# Reading an antibody interface with a DUF2922 protein, swap by swap

The target is a DUF2922 domain-containing protein from Eubacteriales: MKRALEMAFKREDDKISKFILPNPRQDLTPQEVKAAMESILSQNVFRISGAELTEIDAAKLIVTTEEVLELA

The starting antibody Fv, numbered sequentially along each chain, is: VH: EVQLVQSGAEVKKPGASVKVSCKASGYTFANYSIHWVRQAPGQGLEWIGGIDPVYGEIKYRRKFQGRVTMTADTSTSTVYMELSSLRSEDTAVYYCTRFNSLGSFASFEYWGQGTLVTVSS VL: DVQVTQSPSSLSASVGDRVTITCRSSQSGPDDDDYLISSWYLHKPGKAPQLLIYGWANRESGVPDRFSGSGSGTDFTLTISSLQPEDFATYYCLQDLDYVSTFGQGTKVEIK

Co-folded model of the target and the binder:
Amino acid sequence: MKRALEMAFKREDDKISKFILPNPRQDLTPQEVKAAMESILSQNVFRISGAELTEIDAAKLIVTTEEVLELA
Amino acid sequence: EVQLVQSGAEVKKPGASVKVSCKASGYTFANYSIHWVRQAPGQGLEWIGGIDPVYGEIKYRRKFQGRVTMTADTSTSTVYMELSSLRSEDTAVYYCTRFNSLGSFASFEYWGQGTLVTVSS
Amino acid sequence: DVQVTQSPSSLSASVGDRVTITCRSSQSGPDDDDYLISSWYLHKPGKAPQLLIYGWANRESGVPDRFSGSGSGTDFTLTISSLQPEDFATYYCLQDLDYVSTFGQGTKVEIK
Repeated sequence: MKRALEMAFKREDDKISKFILPNPRQDLTPQEVKAAMESILSQNVFRISGAELTEIDAAKLIVTTEEVLELA
Repeated sequence: EVQLVQSGAEVKKPGASVKVSCKASGYTFANYSIHWVRQAPGQGLEWIGGIDPVYGEIKYRRKFQGRVTMTADTSTSTVYMELSSLRSEDTAVYYCTRFNSLGSFASFEYWGQGTLVTVSS
Repeated sequence: DVQVTQSPSSLSASVGDRVTITCRSSQSGPDDDDYLISSWYLHKPGKAPQLLIYGWANRESGVPDRFSGSGSGTDFTLTISSLQPEDFATYYCLQDLDYVSTFGQGTKVEIK
């Protein structure tokens, strides 16, 4: 089972940029995630195509499972 | 306090296997993955792979695929890395480290003391 | 796998110098508009590596403010604003993508 935390931010040019953390802690709380995202915004050093991050958009815990089917 | 304590130094012959242990304490073992990094003499740091102790989710660097096996024992809060078909170029200090994910993002803050593995004929 | 290249491979500097080390990834995050997460480590012989900078610009607890990180996309920089005697070491960047962690080859900072 693969787990990733996707943290999405709105940019000043109305596009979305994401940070994707692999293997997030099993015991994450929404409060911890929000605090981390606020810390990213406060750094104010992130730019893609000259656009700054302006606000938090969304966070997702993405869980992927695979079940191997026996093909006899 | 978070501690990672590794097993002692090993001397091996080419073709043998080595199994290094890493005992974790001071945190909830099930919540973090443990990764292995090595440094051969005169070389840089090299990530080997990591294991999630809950479901045994494992990722190895391609170079080690087929020679490395990582396991976890939640009852003893211990992870193991076994490297098989040893060659002289596998001589290195092997570190276990805990993957921090969120408070320090994708980083390695806590490290074991290192285990020297020497492969010589 | 992502390729990670540090520059320079080594440098000689004096106490008080400003030192800049760059780290370049062969690809950005999963999409072109996504970020790679990077961190910086200091390593001295006989000791475990020490985390300096995480999440580009965040200093680990106890790390002096002369260390700073910056960058985005594929290019990342570690700066030491005024080199101190204890800063002579080898520095590594680390990039995480697709559950694989990749170290740069290292930058050895030596006393001139």

Every structure and outcome here reflects a computed view of the interface, and none comes from a laboratory measurement.

## Heavy F105S

Heavy F105, in CDR-H3, rests against target M7 and I40. Can a small, polar serine stand in for its ring?

The variant ranks far worse, and the prediction cannot place it reliably on the target. Serine probably leaves a hydrophobic patch uncovered. The starting design remains the parent sequence, on which the next variant is built.

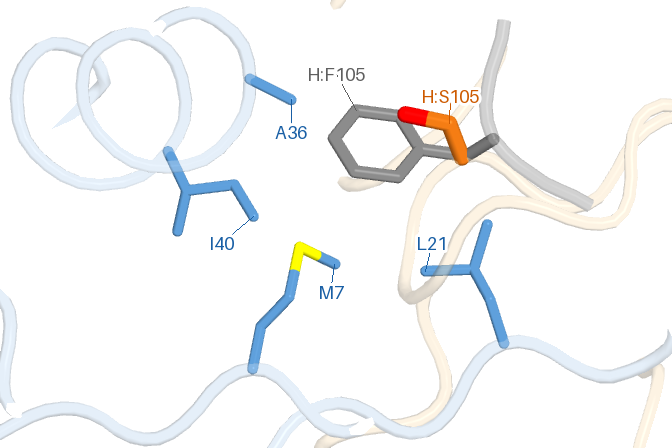
Heavy F105S is overlaid on the parent's pose near target M7, L21, A36 and I40, with the old side chain gray, the new one orange and target residues blue. The close-ups each come from a single predicted structure, whose polar contacts are dashed; the text goes by what most predictions agree on, which may be fewer bonds.

## Heavy A30T

What does threonine do at heavy A30, a CDR-H1 residue that only grazes target Q26?

This swap ranks better and joins the parent sequence. Threonine likewise just brushes Q26. Elsewhere, light Y35 gains a hydrogen bond to the target F46 backbone, while heavy Y32 and E57 lose theirs to target R25 and M1. The local contacts do not explain the improvement.

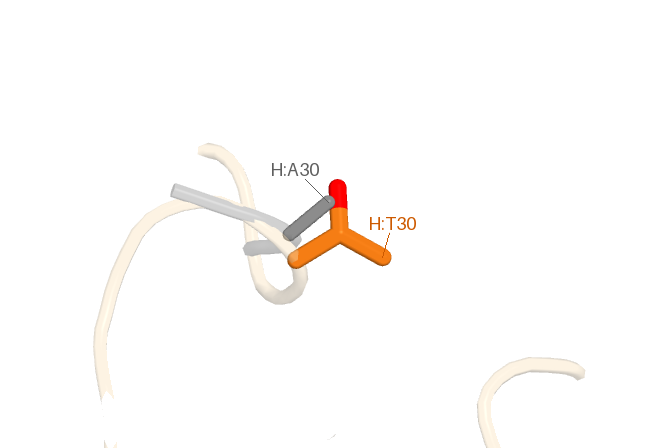
Heavy A30T is shown with no target residue close enough to draw.

## Heavy F105S alongside T30

With heavy T30 in place, heavy F105 leans on target I40 alone. How does serine fare in this setting?

Again it is predicted to destabilize the complex severely, and no dependable pose emerges. A short list of contacts evidently can understate the value of a large hydrophobic side chain.

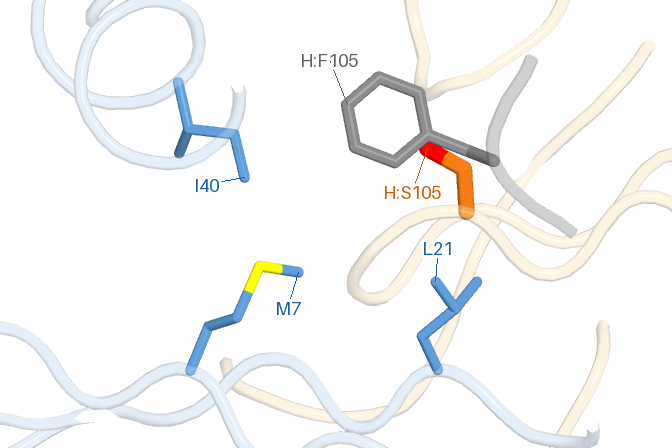
Heavy F105S is overlaid on the parent's pose beside target M7, L21 and I40.

## Heavy S101D and light N58Y

Heavy S101, in CDR-H3, touches target P24 and R25 and hydrogen-bonds to the R25 backbone. Light N58, in CDR-L2, hydrogen-bonds to target Q43. What follows when they become aspartate and tyrosine?

The pair ranks far below the parent sequence, with its placement uncertain. Aspartate may bring charge too near backbone carbonyls, or tyrosine may crowd its site, but the effects cannot be separated.

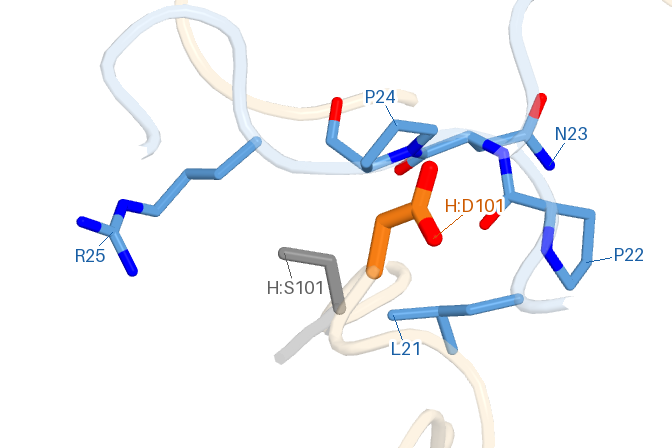
Heavy S101D is overlaid on the parent's pose along target L21 through R25.

## Heavy L102G and light Y35D

Heavy L102, in CDR-H3, nestles among target L21, L28, E32, V33 and A36. Light Y35, in CDR-L1, contacts target S17, F19, F46, R47, I48 and L53, and hydrogen-bonds to the backbones of K18 and F46. Do glycine and aspartate, respectively, suit these sites?

A large destabilization is predicted, without a trustworthy pose. Glycine removes a side chain from one mostly nonpolar site, and aspartate puts a charge into another. Either could be responsible.

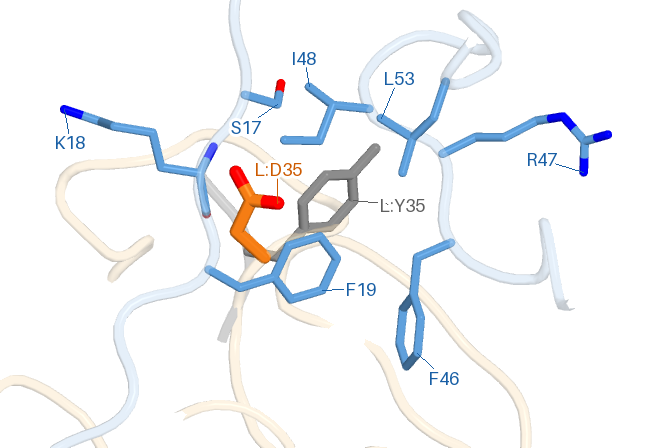
Light Y35D is overlaid on the parent's pose among target residues including F19, F46, I48 and L53.

## Heavy S33G and heavy F105M

Heavy S33, in CDR-H1, scarcely reaches target N23, while heavy F105 lies against target I40. What if the first becomes glycine and the second methionine?

The variant ranks worse, and its position on the target is unresolved. The drop is smaller than with serine at heavy 105, perhaps because methionine keeps some hydrophobic bulk, though the glycine clouds that comparison.

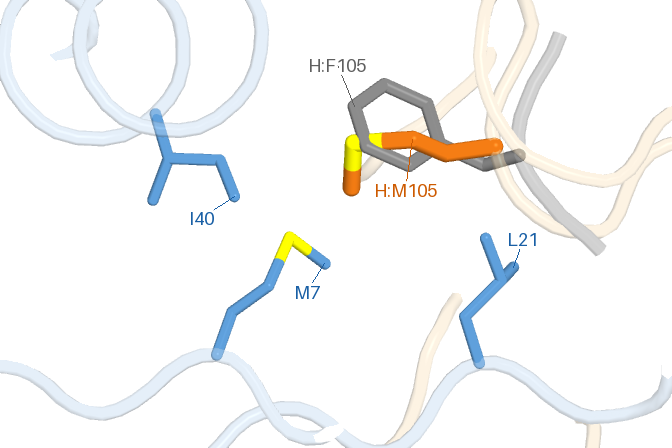
Heavy F105M appears with target M7, L21 and I40.

## Heavy H35N and light Y99E

Heavy H35, in CDR-H1, makes glancing contact with target N23. Light Y99, in CDR-L3, lies across target K2, R3 and P22. How do asparagine at the first site and glutamate at the second compare?

Together they are predicted to destabilize the complex, leaving no clear pose. Glutamate might complement the nearby positive charges, yet it gives up the ring's broad packing surface. The heavy-chain swap may also contribute.

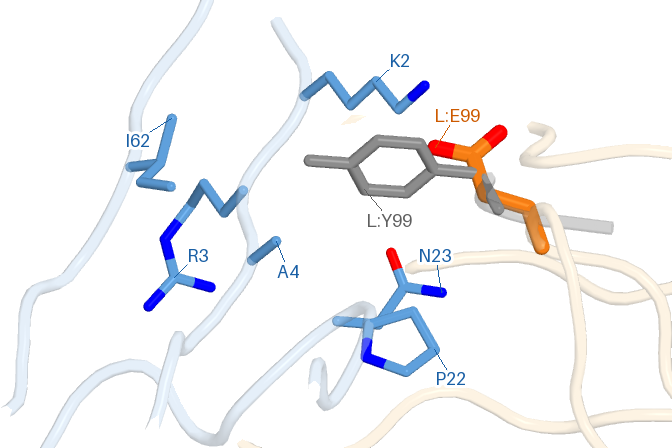
Light Y99E is shown near target residues including K2, R3, P22 and N23.

## Heavy F105H and light Y35G

Can histidine take over from heavy F105 against target I40, while glycine replaces light Y35 beside target F19, F46 and I48?

The ranking falls sharply, and the modelled antibody finds no settled position. Histidine keeps a ring but is more polar, and glycine offers no side chain, so both plausibly reduce hydrophobic packing.

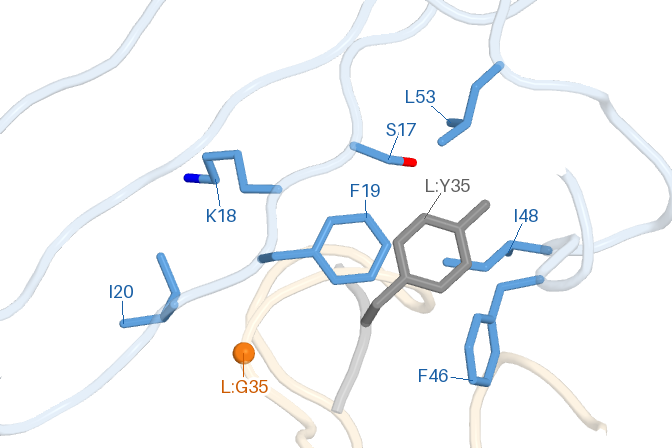
Light Y35G is overlaid on the parent's pose near target residues including F19, F46 and I48.

## Heavy I58T

Heavy I58, in CDR-H2, sits at the fringe of target K2 and N23. Does a smaller, more polar threonine make a difference?

It ranks worse. Threonine has no consistent target contact. Heavy E57 gains contact with target M1, but light D31 loses its salt bridge to target K18, and light Y35 its hydrogen bond to target F46. These distant changes may reflect a shift in how the antibody sits.

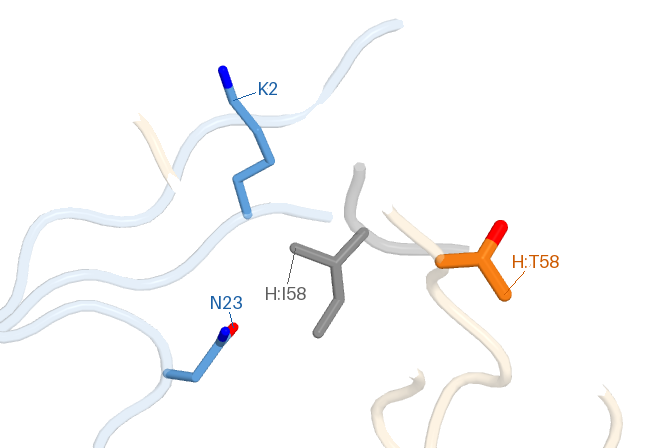
Heavy I58T appears beside target K2 and N23.

## Light Y99M

How does methionine, nonpolar and flexible, serve in place of light Y99 against target K2, R3 and P22?

This single swap is predicted to destabilize the complex greatly, and no reliable contacts can be read. As with glutamate, the flat aromatic face is probably missed. Why the glutamate-containing pair falls less is unclear.

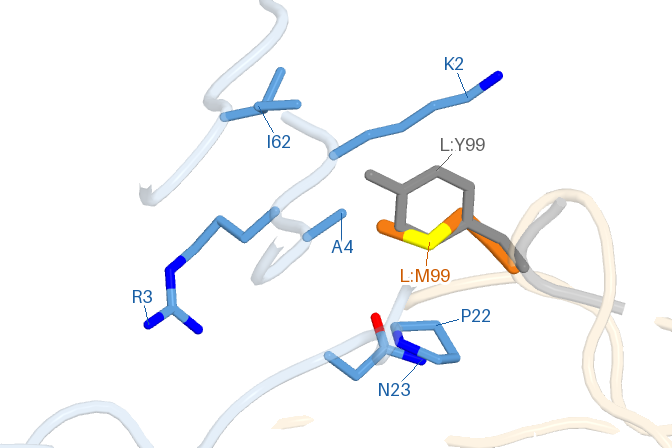
Light Y99M is shown with target residues including K2, R3, A4 and P22.

## Heavy Y55V and light D31Y

Heavy Y55, in CDR-H2, touches target M1 and R3, and light D31, in CDR-L1, forms a salt bridge with target K18. What comes of changing them to valine and tyrosine?

The result ranks worse than the parent sequence. Valine keeps M1 but loses R3, and the new tyrosine finds no lasting partner. Light Y35 also loses its hydrogen bonds to the target backbone, although heavy N31 gains contact with target D27. Shorter reach, the missing charge pair or both could explain the decline.

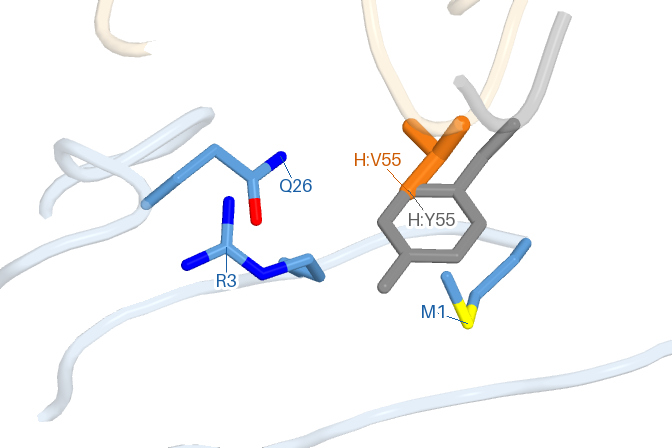
Heavy Y55V appears with target M1, R3 and Q26.

## Light W56N

Light W56, in CDR-L2, presses against target F19, I40 and F46. Is asparagine a match for this site?

The variant ranks much worse and has no convincing pose. A small polar amide probably cannot cover the nonpolar surface that tryptophan spans.

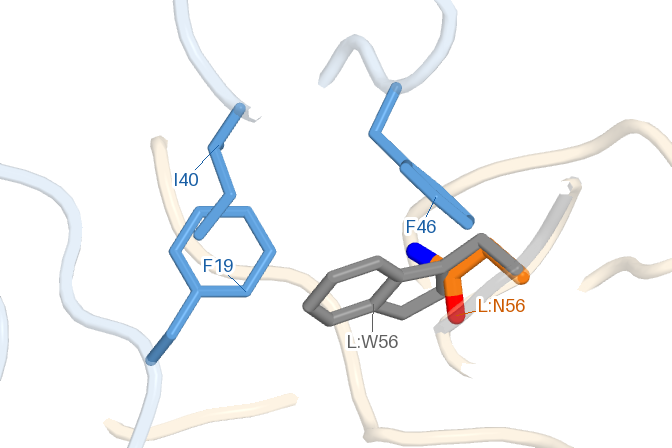
Light W56N is overlaid on the parent's pose beside target F19, I40 and F46.

## Light W56V

What about replacing light W56 with valine, which offers target F19, I40 and F46 a nonpolar partner?

Here too the predicted destabilization is large and the pose uncertain. Taken with asparagine, this suggests that the site needs tryptophan's size or flat shape as well as its hydrophobicity.

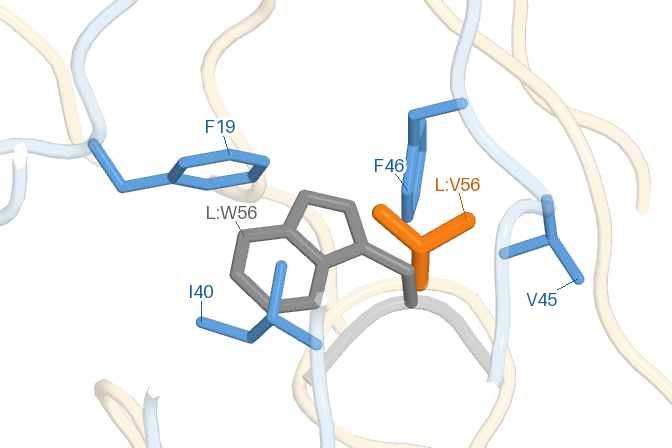
Light W56V is overlaid on the parent's pose beside target F19, I40, V45 and F46.

## Light Y35I and light N58L

Light Y35 covers the target patch around F19, F46 and I48, and light N58 hydrogen-bonds to target Q43. What happens with isoleucine and leucine in their places?

The variant ranks better, and both swaps enter the parent sequence. Light I35 contacts target S17, K18, F19 and I48, keeping the backbone hydrogen bond with K18 but not the bond to F46. Light L58 settles against target Q43 and F46. Heavy F105 takes up contact with target F19 as light W56 loses it, and light D31 and D34 lose their polar links to target K18.

Nonpolar packing may outweigh the lost polar interactions, although neither swap can be credited alone.

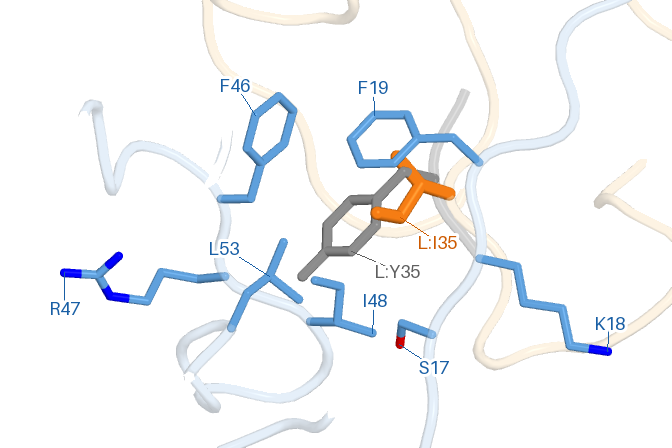
Light Y35I is shown among target residues including S17, K18, F19 and I48.

## Light D34I

Light D34, in CDR-L1, now simply rests against target K18. What is the effect of trading its negative charge for isoleucine?

The swap is predicted to stabilize the complex and is kept. Light I34 meets target I20 instead, probably forming a favorable hydrophobic contact on that strand. Heavy Y55 gains a hydrogen bond to target Q26, heavy L102 picks up target L21, and heavy S101 moves its hydrogen bond from the backbone of target R25 to that of P22.

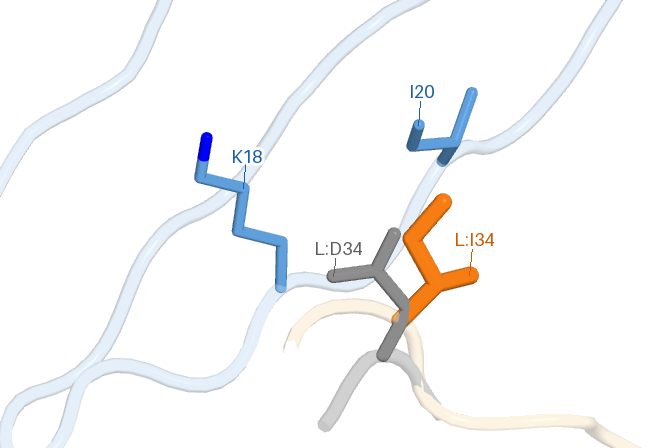
Light D34I appears with target K18 and I20.

## Heavy A30T with light D34I, Y35I and N58L

The best design overall carries these four swaps and ranks far better than the start, with moderate confidence in its predicted interface.

Its sequence is: VH: EVQLVQSGAEVKKPGASVKVSCKASGYTFTNYSIHWVRQAPGQGLEWIGGIDPVYGEIKYRRKFQGRVTMTADTSTSTVYMELSSLRSEDTAVYYCTRFNSLGSFASFEYWGQGTLVTVSS VL: DVQVTQSPSSLSASVGDRVTITCRSSQSGPDDDIILISSWYLHKPGKAPQLLIYGWALRESGVPDRFSGSGSGTDFTLTISSLQPEDFATYYCLQDLDYVSTFGQGTKVEIK

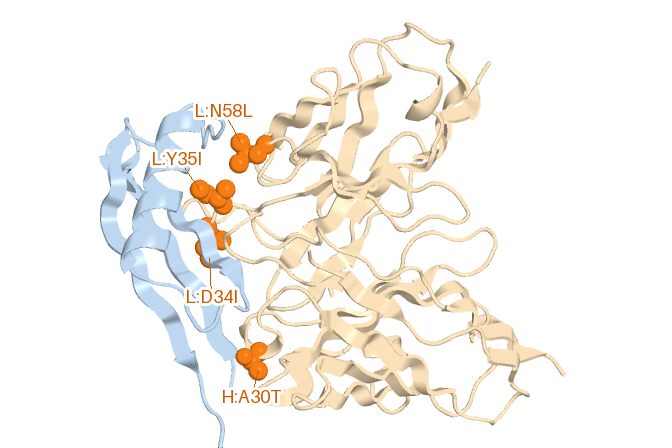
The whole final complex shows the target in pale blue and the antibody in pale orange, with side chains that differ from the start as orange spheres.

## What this target wants from a binder

The predictions favor broad hydrophobic coverage. Single swaps give the clearest support to large aromatics at heavy 105, over target F19, L21 and I40; at light 56, beside target F46; and at light 99, across target K2, R3 and P22. Heavy L102 fills a nonpolar site around target L21, V33 and A36, though it is tested only in a pair.

Around this core, the favored design has isoleucine at light 34 facing target I20, and the combination of light I35 and L58, with light 35 keeping its backbone hydrogen bond to target K18. Threonine is preferred over alanine at heavy 30, and isoleucine over threonine at heavy 58, for less evident reasons.

The predictions argue against replacing the core aromatics with smaller, polar or flexible side chains. Paired swaps also suggest avoiding glycine at heavy 102, aspartate at heavy 101, and either residue at light 35.